Mutations of a nanobody designed against a KTSC domain-containing protein

A phenylalanine on a helix of the target, a KTSC domain-containing protein from Ferrovibrio, lay at the heart of the site examined here. Around it were the rest of that helical face, a tyrosine from a strand, and loops bearing an asparagine and a proline. The binder was a 112-residue nanobody, numbered sequentially along its chain rather than by an antibody convention. All structures and outcomes described here were predicted by computation, and none was measured.

Target sequence: MALTKLVMNPVKSSNLSAVGYDPESKTMRVEFNGGARHDYSGITPEQFTDFMSAESKGKHFHKNFRSRSSKPVRDTD

Starting nanobody: EVQLVESGGGLVQAGGSLRLSCVASGITLGDNLHAWYRQPPGNERDWVATILRAQTYYADSVKGRFTVSRDNAKNTLYLQMNSLEPEDTATYYCWDSENNIWGQGTLVTVSS

The two are predicted to dock like this:
């Protein structure tokens, strides 16, 4: 499955720059400051919404997603 | 002052429809992430639907029956609820992610 055209939504965070989500594949893509992107699988639409509602997206990400398996994205370096 | 005000709730028979409105003041809704949540009597607040730009997402329990939309000319978020069931009875809240602001809620009661 190719996620090269996933829409990325800017976020305000000291660590993160943008987040995108594809409900069909349940894949969340996170862009870090500096431009690196990682894909996280098994993310429900509710988890994406909760993440985007968090007061600190960096802390929310660290607690809930950082330790999950992820795939580096190489299509837009 | 930033404010969200829900309206359109009420008593409706099962199988019926309601359209909830959420009017924003003090901000422009724009393309930001907005969501509807609901709190059934005596239960936790549950996620219902999310709109982000042109993208929409729904809880499994409401897919195919509910539609979230936004009218930026009226600065208003909508939730169209069709084929209502008694389990849809709840207080419905709209939410703006950028300012982390909730409305006061509007009660929907679905009778059989």
């Amino acid at each position: 499955m190719a996620l090269t055209k996933l829409v990325m939504n800017p976020v305000k965070s000291s660590n993160l720059s943008a987040v995108g989500y594809d409900p069909e594949s349940k894949t969340m893509r996170v862009e870090f400051n500096g431009g690196a992107r990682h894909d996280y699988s098994g993310i429900t639409p509710e988890q994406f919404t909760d993440f985007m509602s968090a007061e600190s997206k960096g802390k929310h990400f660290h607690k809930n997603f950082r330790s999950r398996s992820s795939k580096p994205v190489r299509d837009t370096d | 002052e930033v404010q969200l005000v829900e309206s359109g709730g009420g008593l409706v028979q099962a199988g019926g429809s309601l359209r909830l409105s959420c009017v924003a003041s003090g901000i422009t809704l724009g393309d930001n992430l907005h969501a509807w949540y609901r709190q059934p009597p005596g239960n936790e607040r549950d996620w219902v639907a999310t709109i982000l730009r042109a993208q929409t997402y729904y809880a499994d329990s409401v897919k195919g029956r509910f539609t979230v939309s936004r009218d930026n000319a009226k600065n208003t978020l909508y939730l169209q609820m069709n084929s209502l069931e008694p389990e849809d009875t709840a207080t419905y809240y709209c939410w703006d992610s950028e300012n982390n602001i909730w409305g006061q809620g509007t009660l929907v009661t679905v009778s059989s």

In the starting model, that phenylalanine, Phe48, was contacted by Leu52 and Tyr57 of the binder's CDR2 loop. Leu52 also touched target Asn9, while Tyr57 lay against target Tyr21 and Pro23. In the same loop, Thr50 formed a hydrogen bond with target Thr49, Arg53 formed one with target Asn9, and Gln55 rested on target Val7. Along the target's helix, framework residue Trp47 covered Pro45, Glu46 and Thr49, Leu33 of CDR1 met Met52, and Trp95 of CDR3 met Ser53. Each variant was made from the running best, initially this starting design, and compared with it.

The L52K variant ranked far worse than the starting design. Leu52 of CDR2 had fitted against target Asn9 and Phe48, whereas the lysine variant could not be placed on the target with confidence. Burying a charged amine beside an aromatic ring, at the expense of its hydration, was probably a poor exchange for the nonpolar contact made by leucine.

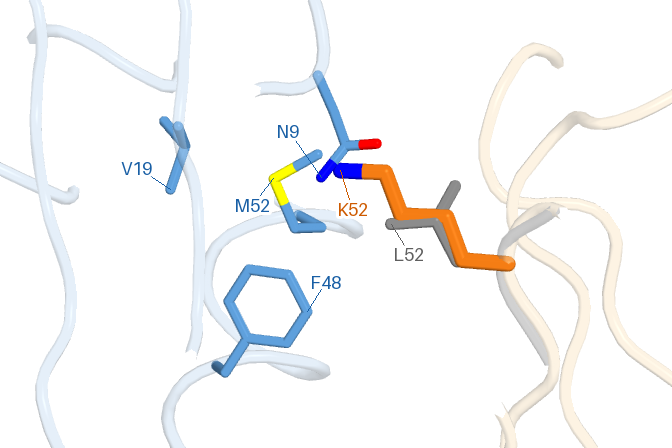
L52K laid onto the earlier design's pose, with the old side chain in gray, the new one in orange, and target Asn9, Val19, Phe48 and Met52 in blue. Only one of the repeated predictions is pictured each time, with dashes for its possible hydrogen bonds; the description keeps to bonds found in a majority of the models.

With L33A, predicted affinity fell sharply. Leu33 of CDR1 had leaned on target Met52, and no reliable binding arrangement emerged once it was shortened. Alanine is also nonpolar but offers only a methyl group, which suggested that the position needed enough length to reach the methionine.

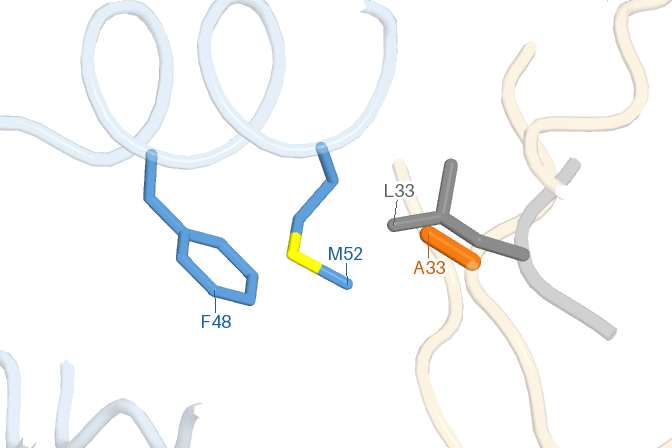
L33A beside target Phe48 and Met52.

R53E weakened the modelled interaction. The binder's Arg53, in CDR2, had been hydrogen bonded to target Asn9, and the position of the glutamate variant on the target was uncertain. Glutamate is shorter than arginine, opposite in charge and normally unable to donate a hydrogen bond, so any of these differences could have disrupted the link.

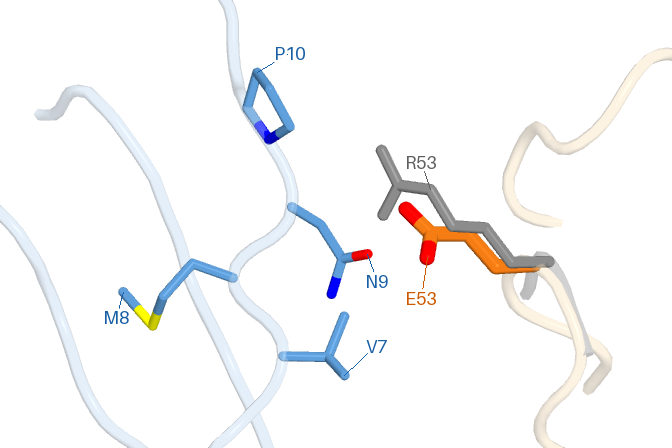
R53E laid onto the earlier design's pose, near target Val7, Met8, Asn9 and Pro10.

The T50L mutation ranked worse than the running best. Thr50 of CDR2 had formed a hydrogen bond with Thr49 on the target's helix, and the leucine variant gave no dependable model of the complex. Leucine has no hydroxyl and takes up more room, so it presumably forfeited the bond and may also have crowded the helix.

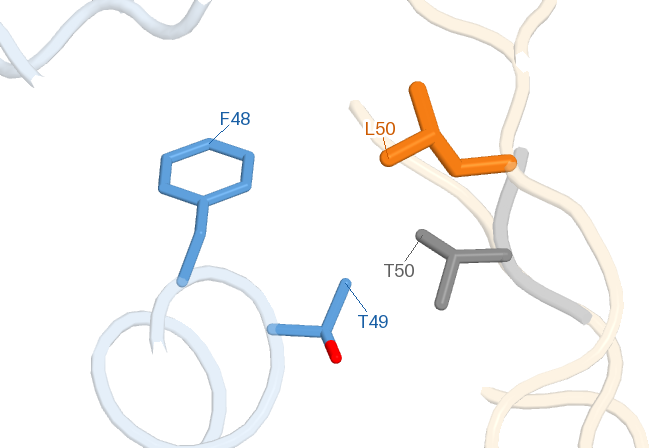
T50L next to target Phe48 and Thr49.

On introducing Y57N, the modelled interface deteriorated severely. The ring of CDR2 residue Tyr57 had occupied a largely hydrophobic patch formed by target Tyr21, Pro23 and Phe48. With asparagine there, the prediction did not settle on a binding mode, probably because a small polar amide covered these rings poorly.

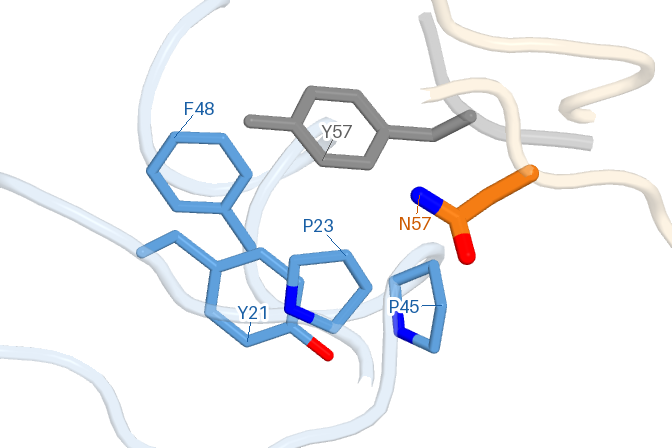
Y57N with target Tyr21, Pro23, Pro45 and Phe48.

L52V produced a large fall in predicted affinity. The contacts of binder Leu52 with target Asn9 and Phe48 gave way to a complex that could not be modelled with confidence. Valine kept the hydrophobic character but is a carbon shorter and branches closer to the backbone. Read together with the lysine variant, this implied that the position depended on reach and shape as well as on being nonpolar.

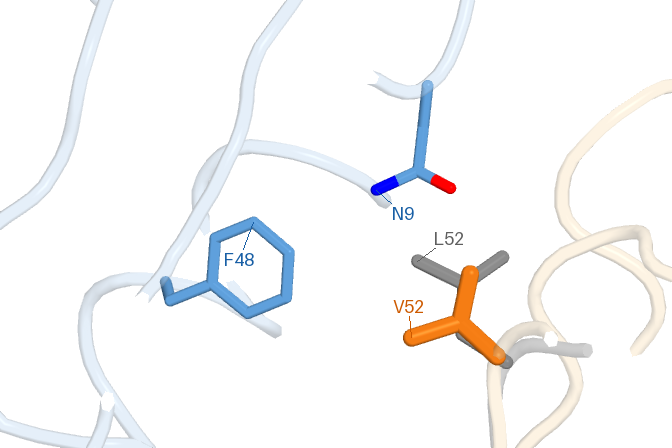
L52V facing target Asn9 and Phe48.

The S97E variant ranked far worse. Ser97 of CDR3 had made no persistent contact with the target, and the glutamate variant had no well-defined placement, so the contacts did not explain the result. One possibility was that a longer, charged side chain could not be accommodated near the end of the target's helix.

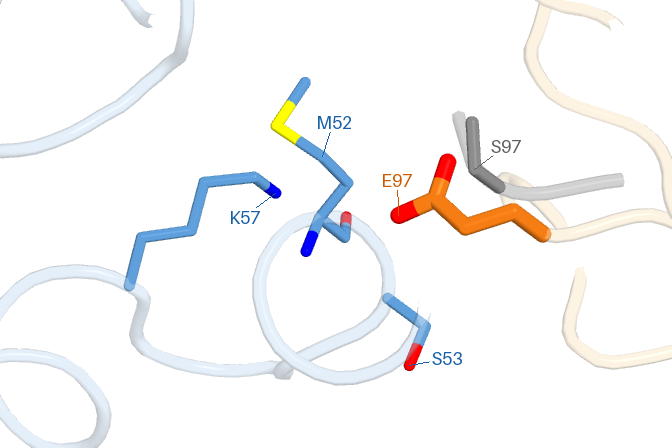
S97E in the vicinity of target Met52, Ser53 and Lys57.

For R53L, the modelled interaction was weaker than that of the running best. Leucine could not reproduce the side-chain hydrogen bond from binder Arg53 to target Asn9, and the variant's orientation on the target was unresolved. Since a neutral residue had now fared about as poorly as glutamate, the loss of arginine seemed a better explanation for both results than the arrival of a negative charge.

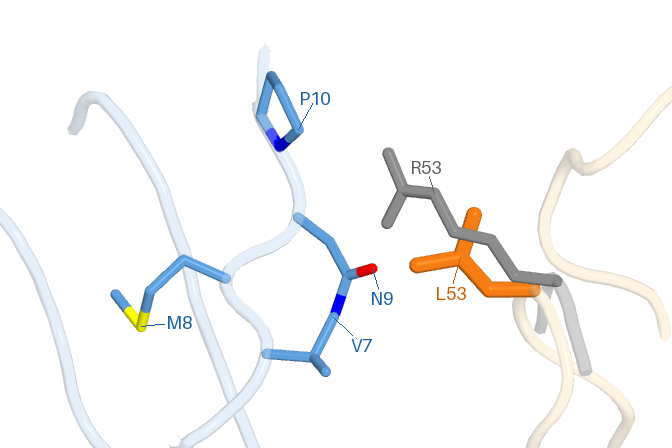
R53L laid onto the earlier design's pose, alongside target Val7, Met8, Asn9 and Pro10.

With H34N, predicted affinity rose, and this variant became the running best. Neither histidine nor asparagine at this CDR1 position was in sustained contact with the target, so the interface offered no direct explanation. The smaller side chain may have acted within the nanobody, for instance by influencing how the adjacent Leu33 was presented. Asn34 was retained in all later variants.

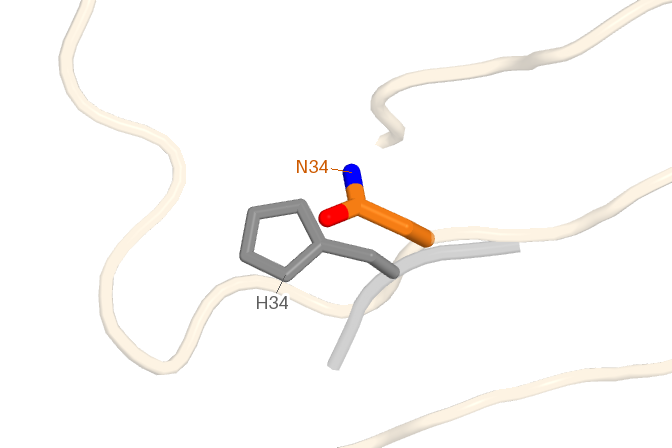
H34N, with no target residue near enough to be drawn.

T50A caused the modelled interface to deteriorate markedly. In the running best, binder Thr50 both hydrogen bonded to target Thr49 and sat closely against it, while the alanine variant yielded no trustworthy complex. Alanine was too small to cause crowding, so the missing hydroxyl, a feature it shared with leucine, was the simplest common explanation. Loss of the close fit may have added to the cost.

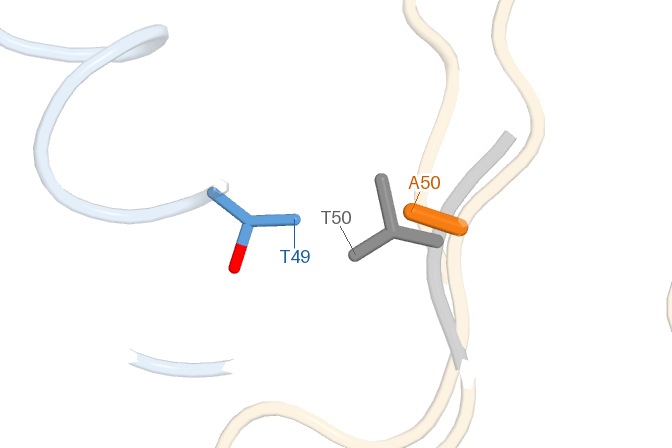
T50A opposite target Thr49.

Predicted affinity fell steeply for Y57S. Where binder Tyr57 had spanned target Tyr21, Pro23 and Phe48, serine left the prediction without a credible docking arrangement. Serine kept a hydroxyl but almost none of the carbon surface, which pointed, as asparagine had, to nonpolar coverage as the main contribution of tyrosine.

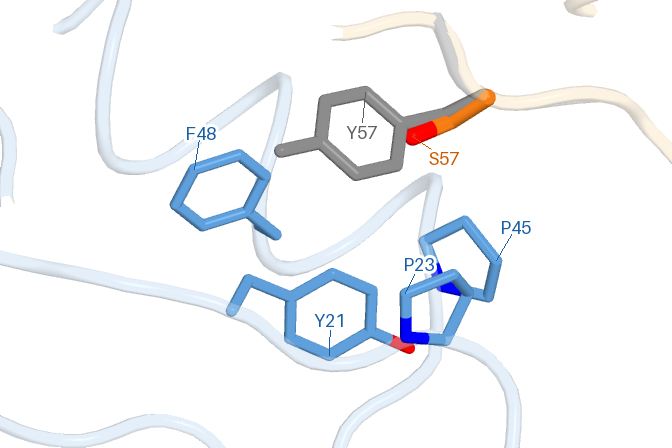
Y57S laid onto the earlier design's pose, among target Tyr21, Pro23, Pro45 and Phe48.

The Y57L variant ranked better and was carried forward as the running best. Leu57 kept the contacts that tyrosine had made with target Tyr21, Pro23 and Phe48, and it also reached target Pro45. Nearby, binder Gln55 gave up its contact with target Val7 and a hydrogen bond to target Asn9, and bonded instead to the backbone of target Tyr21. An aromatic ring was therefore not required at position 57, and a branched aliphatic side chain apparently fitted the patch better, although the rearrangement of Gln55 may have supplied part of the gain.

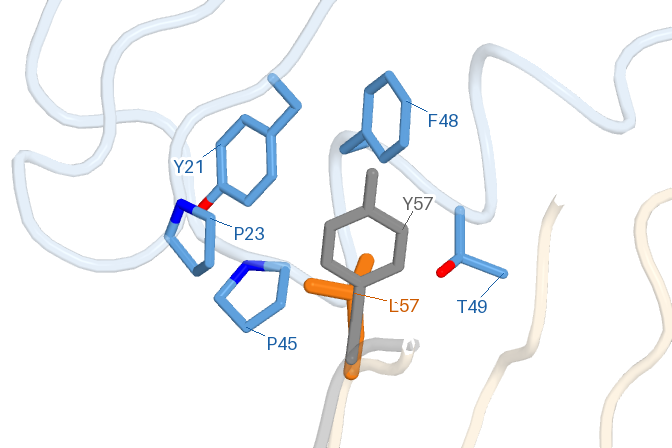
Y57L surrounded by target Tyr21, Pro23, Pro45, Phe48 and Thr49.

After the Q55I mutation, the modelled interaction became much weaker. Gln55 of CDR2 had been hydrogen bonded to the backbone of target Tyr21, whereas isoleucine only grazed that residue. Although it bordered a hydrophobic patch, this position appeared to need a polar group able to pair with the target's main chain, which a hydrocarbon side chain cannot do.

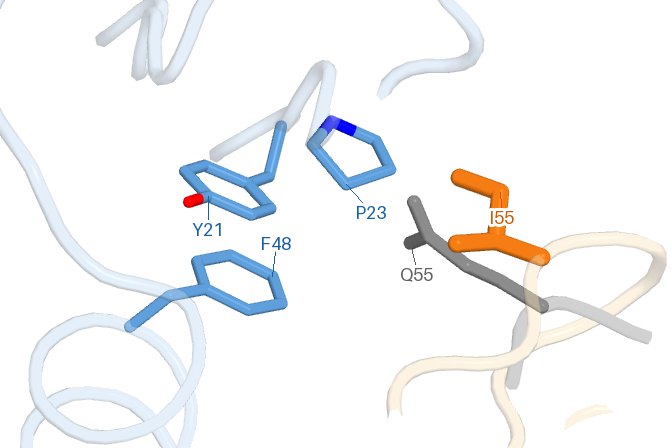
Q55I near target Tyr21, Pro23 and Phe48.

L57Q ranked far below the running best. Binder Leu57 had nestled among target Tyr21, Pro23, Pro45 and Phe48, but the glutamine variant could not be positioned reliably. Because glutamine is close to leucine in volume, polarity was a likelier cause than size. That reading fitted the whole series at this position, in which tyrosine and leucine supported a defined complex while asparagine, serine and glutamine did not.

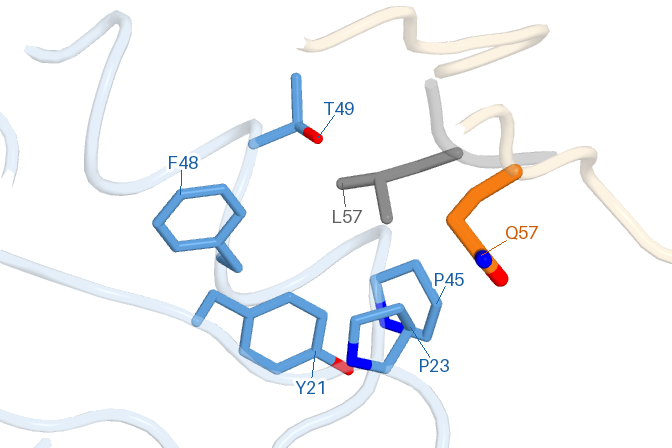
L57Q set against target Tyr21, Pro23, Pro45, Phe48 and Thr49.

In the R53Y variant, the modelled interface deteriorated greatly. The hydrogen bond from binder Arg53 to target Asn9 was replaced by only marginal contact between the tyrosine and that residue. Tyrosine can donate a hydrogen bond, but its rigid ring probably could not bring the hydroxyl into position. Alongside the glutamate and leucine results, this suggested that the loop around Asn9 was best served by a long, flexible donor.

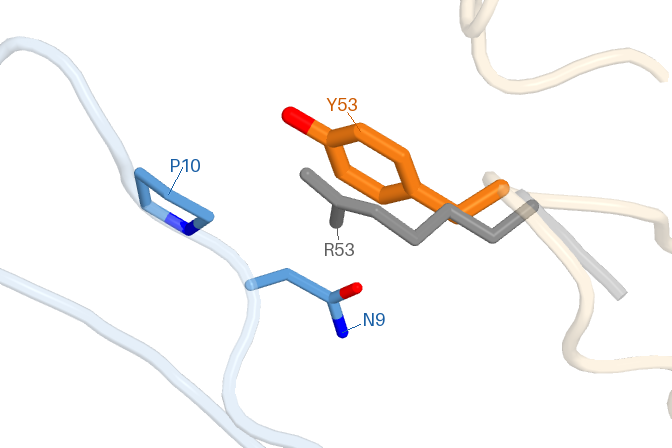
R53Y adjacent to target Asn9 and Pro10.

N100K gave a large rise in predicted affinity and was adopted as the running best. Asn100 of CDR3 had no lasting contact with the target, while Lys100 brushed against target Ser53, Ala54 and Glu55. Binder Trp95 gained a hydrogen bond to target Ser53, and binder Thr50 lost its close packing with target Thr49 but kept the hydrogen bond. The lysine's light contacts hardly accounted for so large a change. Its positive charge may have been attracted to Glu55 and the C-terminal end of the helix, helping to settle CDR3, though no salt bridge was identified.

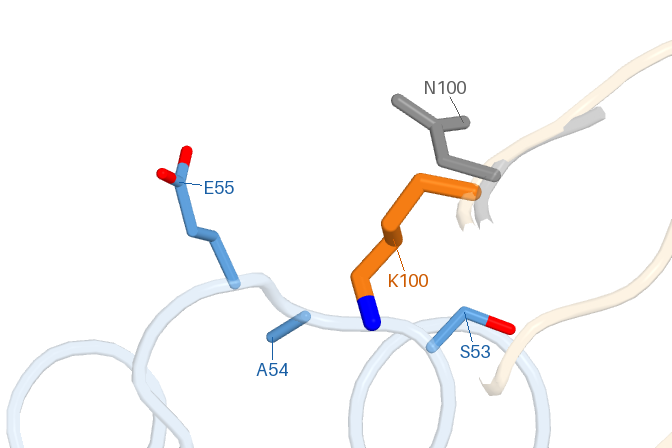
N100K beside target Ser53, Ala54 and Glu55.

The best design overall was H34N+Y57L+N100K, which ranked far better than the starting nanobody and had a confidently predicted interface. In this model, binder Leu33 contacted target Thr49 as well as Met52, and binder Ser97 joined Trp95 against target Ser53.

Final nanobody: EVQLVESGGGLVQAGGSLRLSCVASGITLGDNLNAWYRQPPGNERDWVATILRAQTLYADSVKGRFTVSRDNAKNTLYLQMNSLEPEDTATYYCWDSENKIWGQGTLVTVSS

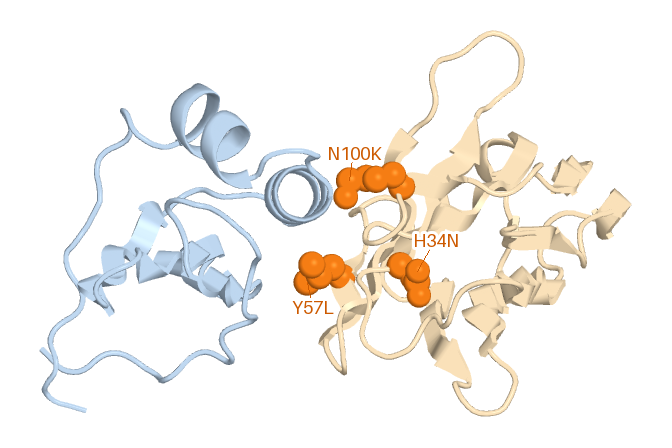
The whole final complex, with the target in pale blue, the binder in pale orange and the side chains that differ from the start as orange spheres.

Taken together, the predictions favored a binder that covered the target's hydrophobic surface with well-fitted nonpolar side chains: Leu52 against Phe48 and Asn9, Leu57 among Tyr21, Pro23, Pro45 and Phe48, and Leu33 against Met52. Around this core they favored specific hydrogen bonds, from the small hydroxyl side chain of Thr50 to target Thr49, the long donor Arg53 to target Asn9, and the amide of Gln55 to the backbone of target Tyr21. Lysine was preferred to asparagine at binder position 100, near target Glu55, and asparagine to histidine at position 34, away from the target. Binder Trp47 and Trp95 also lined the helix, but they were never mutated, so their importance was untested. The changes to avoid, according to the predictions, were charge at binder position 52, small or polar aliphatic residues at 57, shortening of Leu33 or Leu52, glutamate at 97, and replacements at 50, 53 or 55 that could not maintain the hydrogen bond.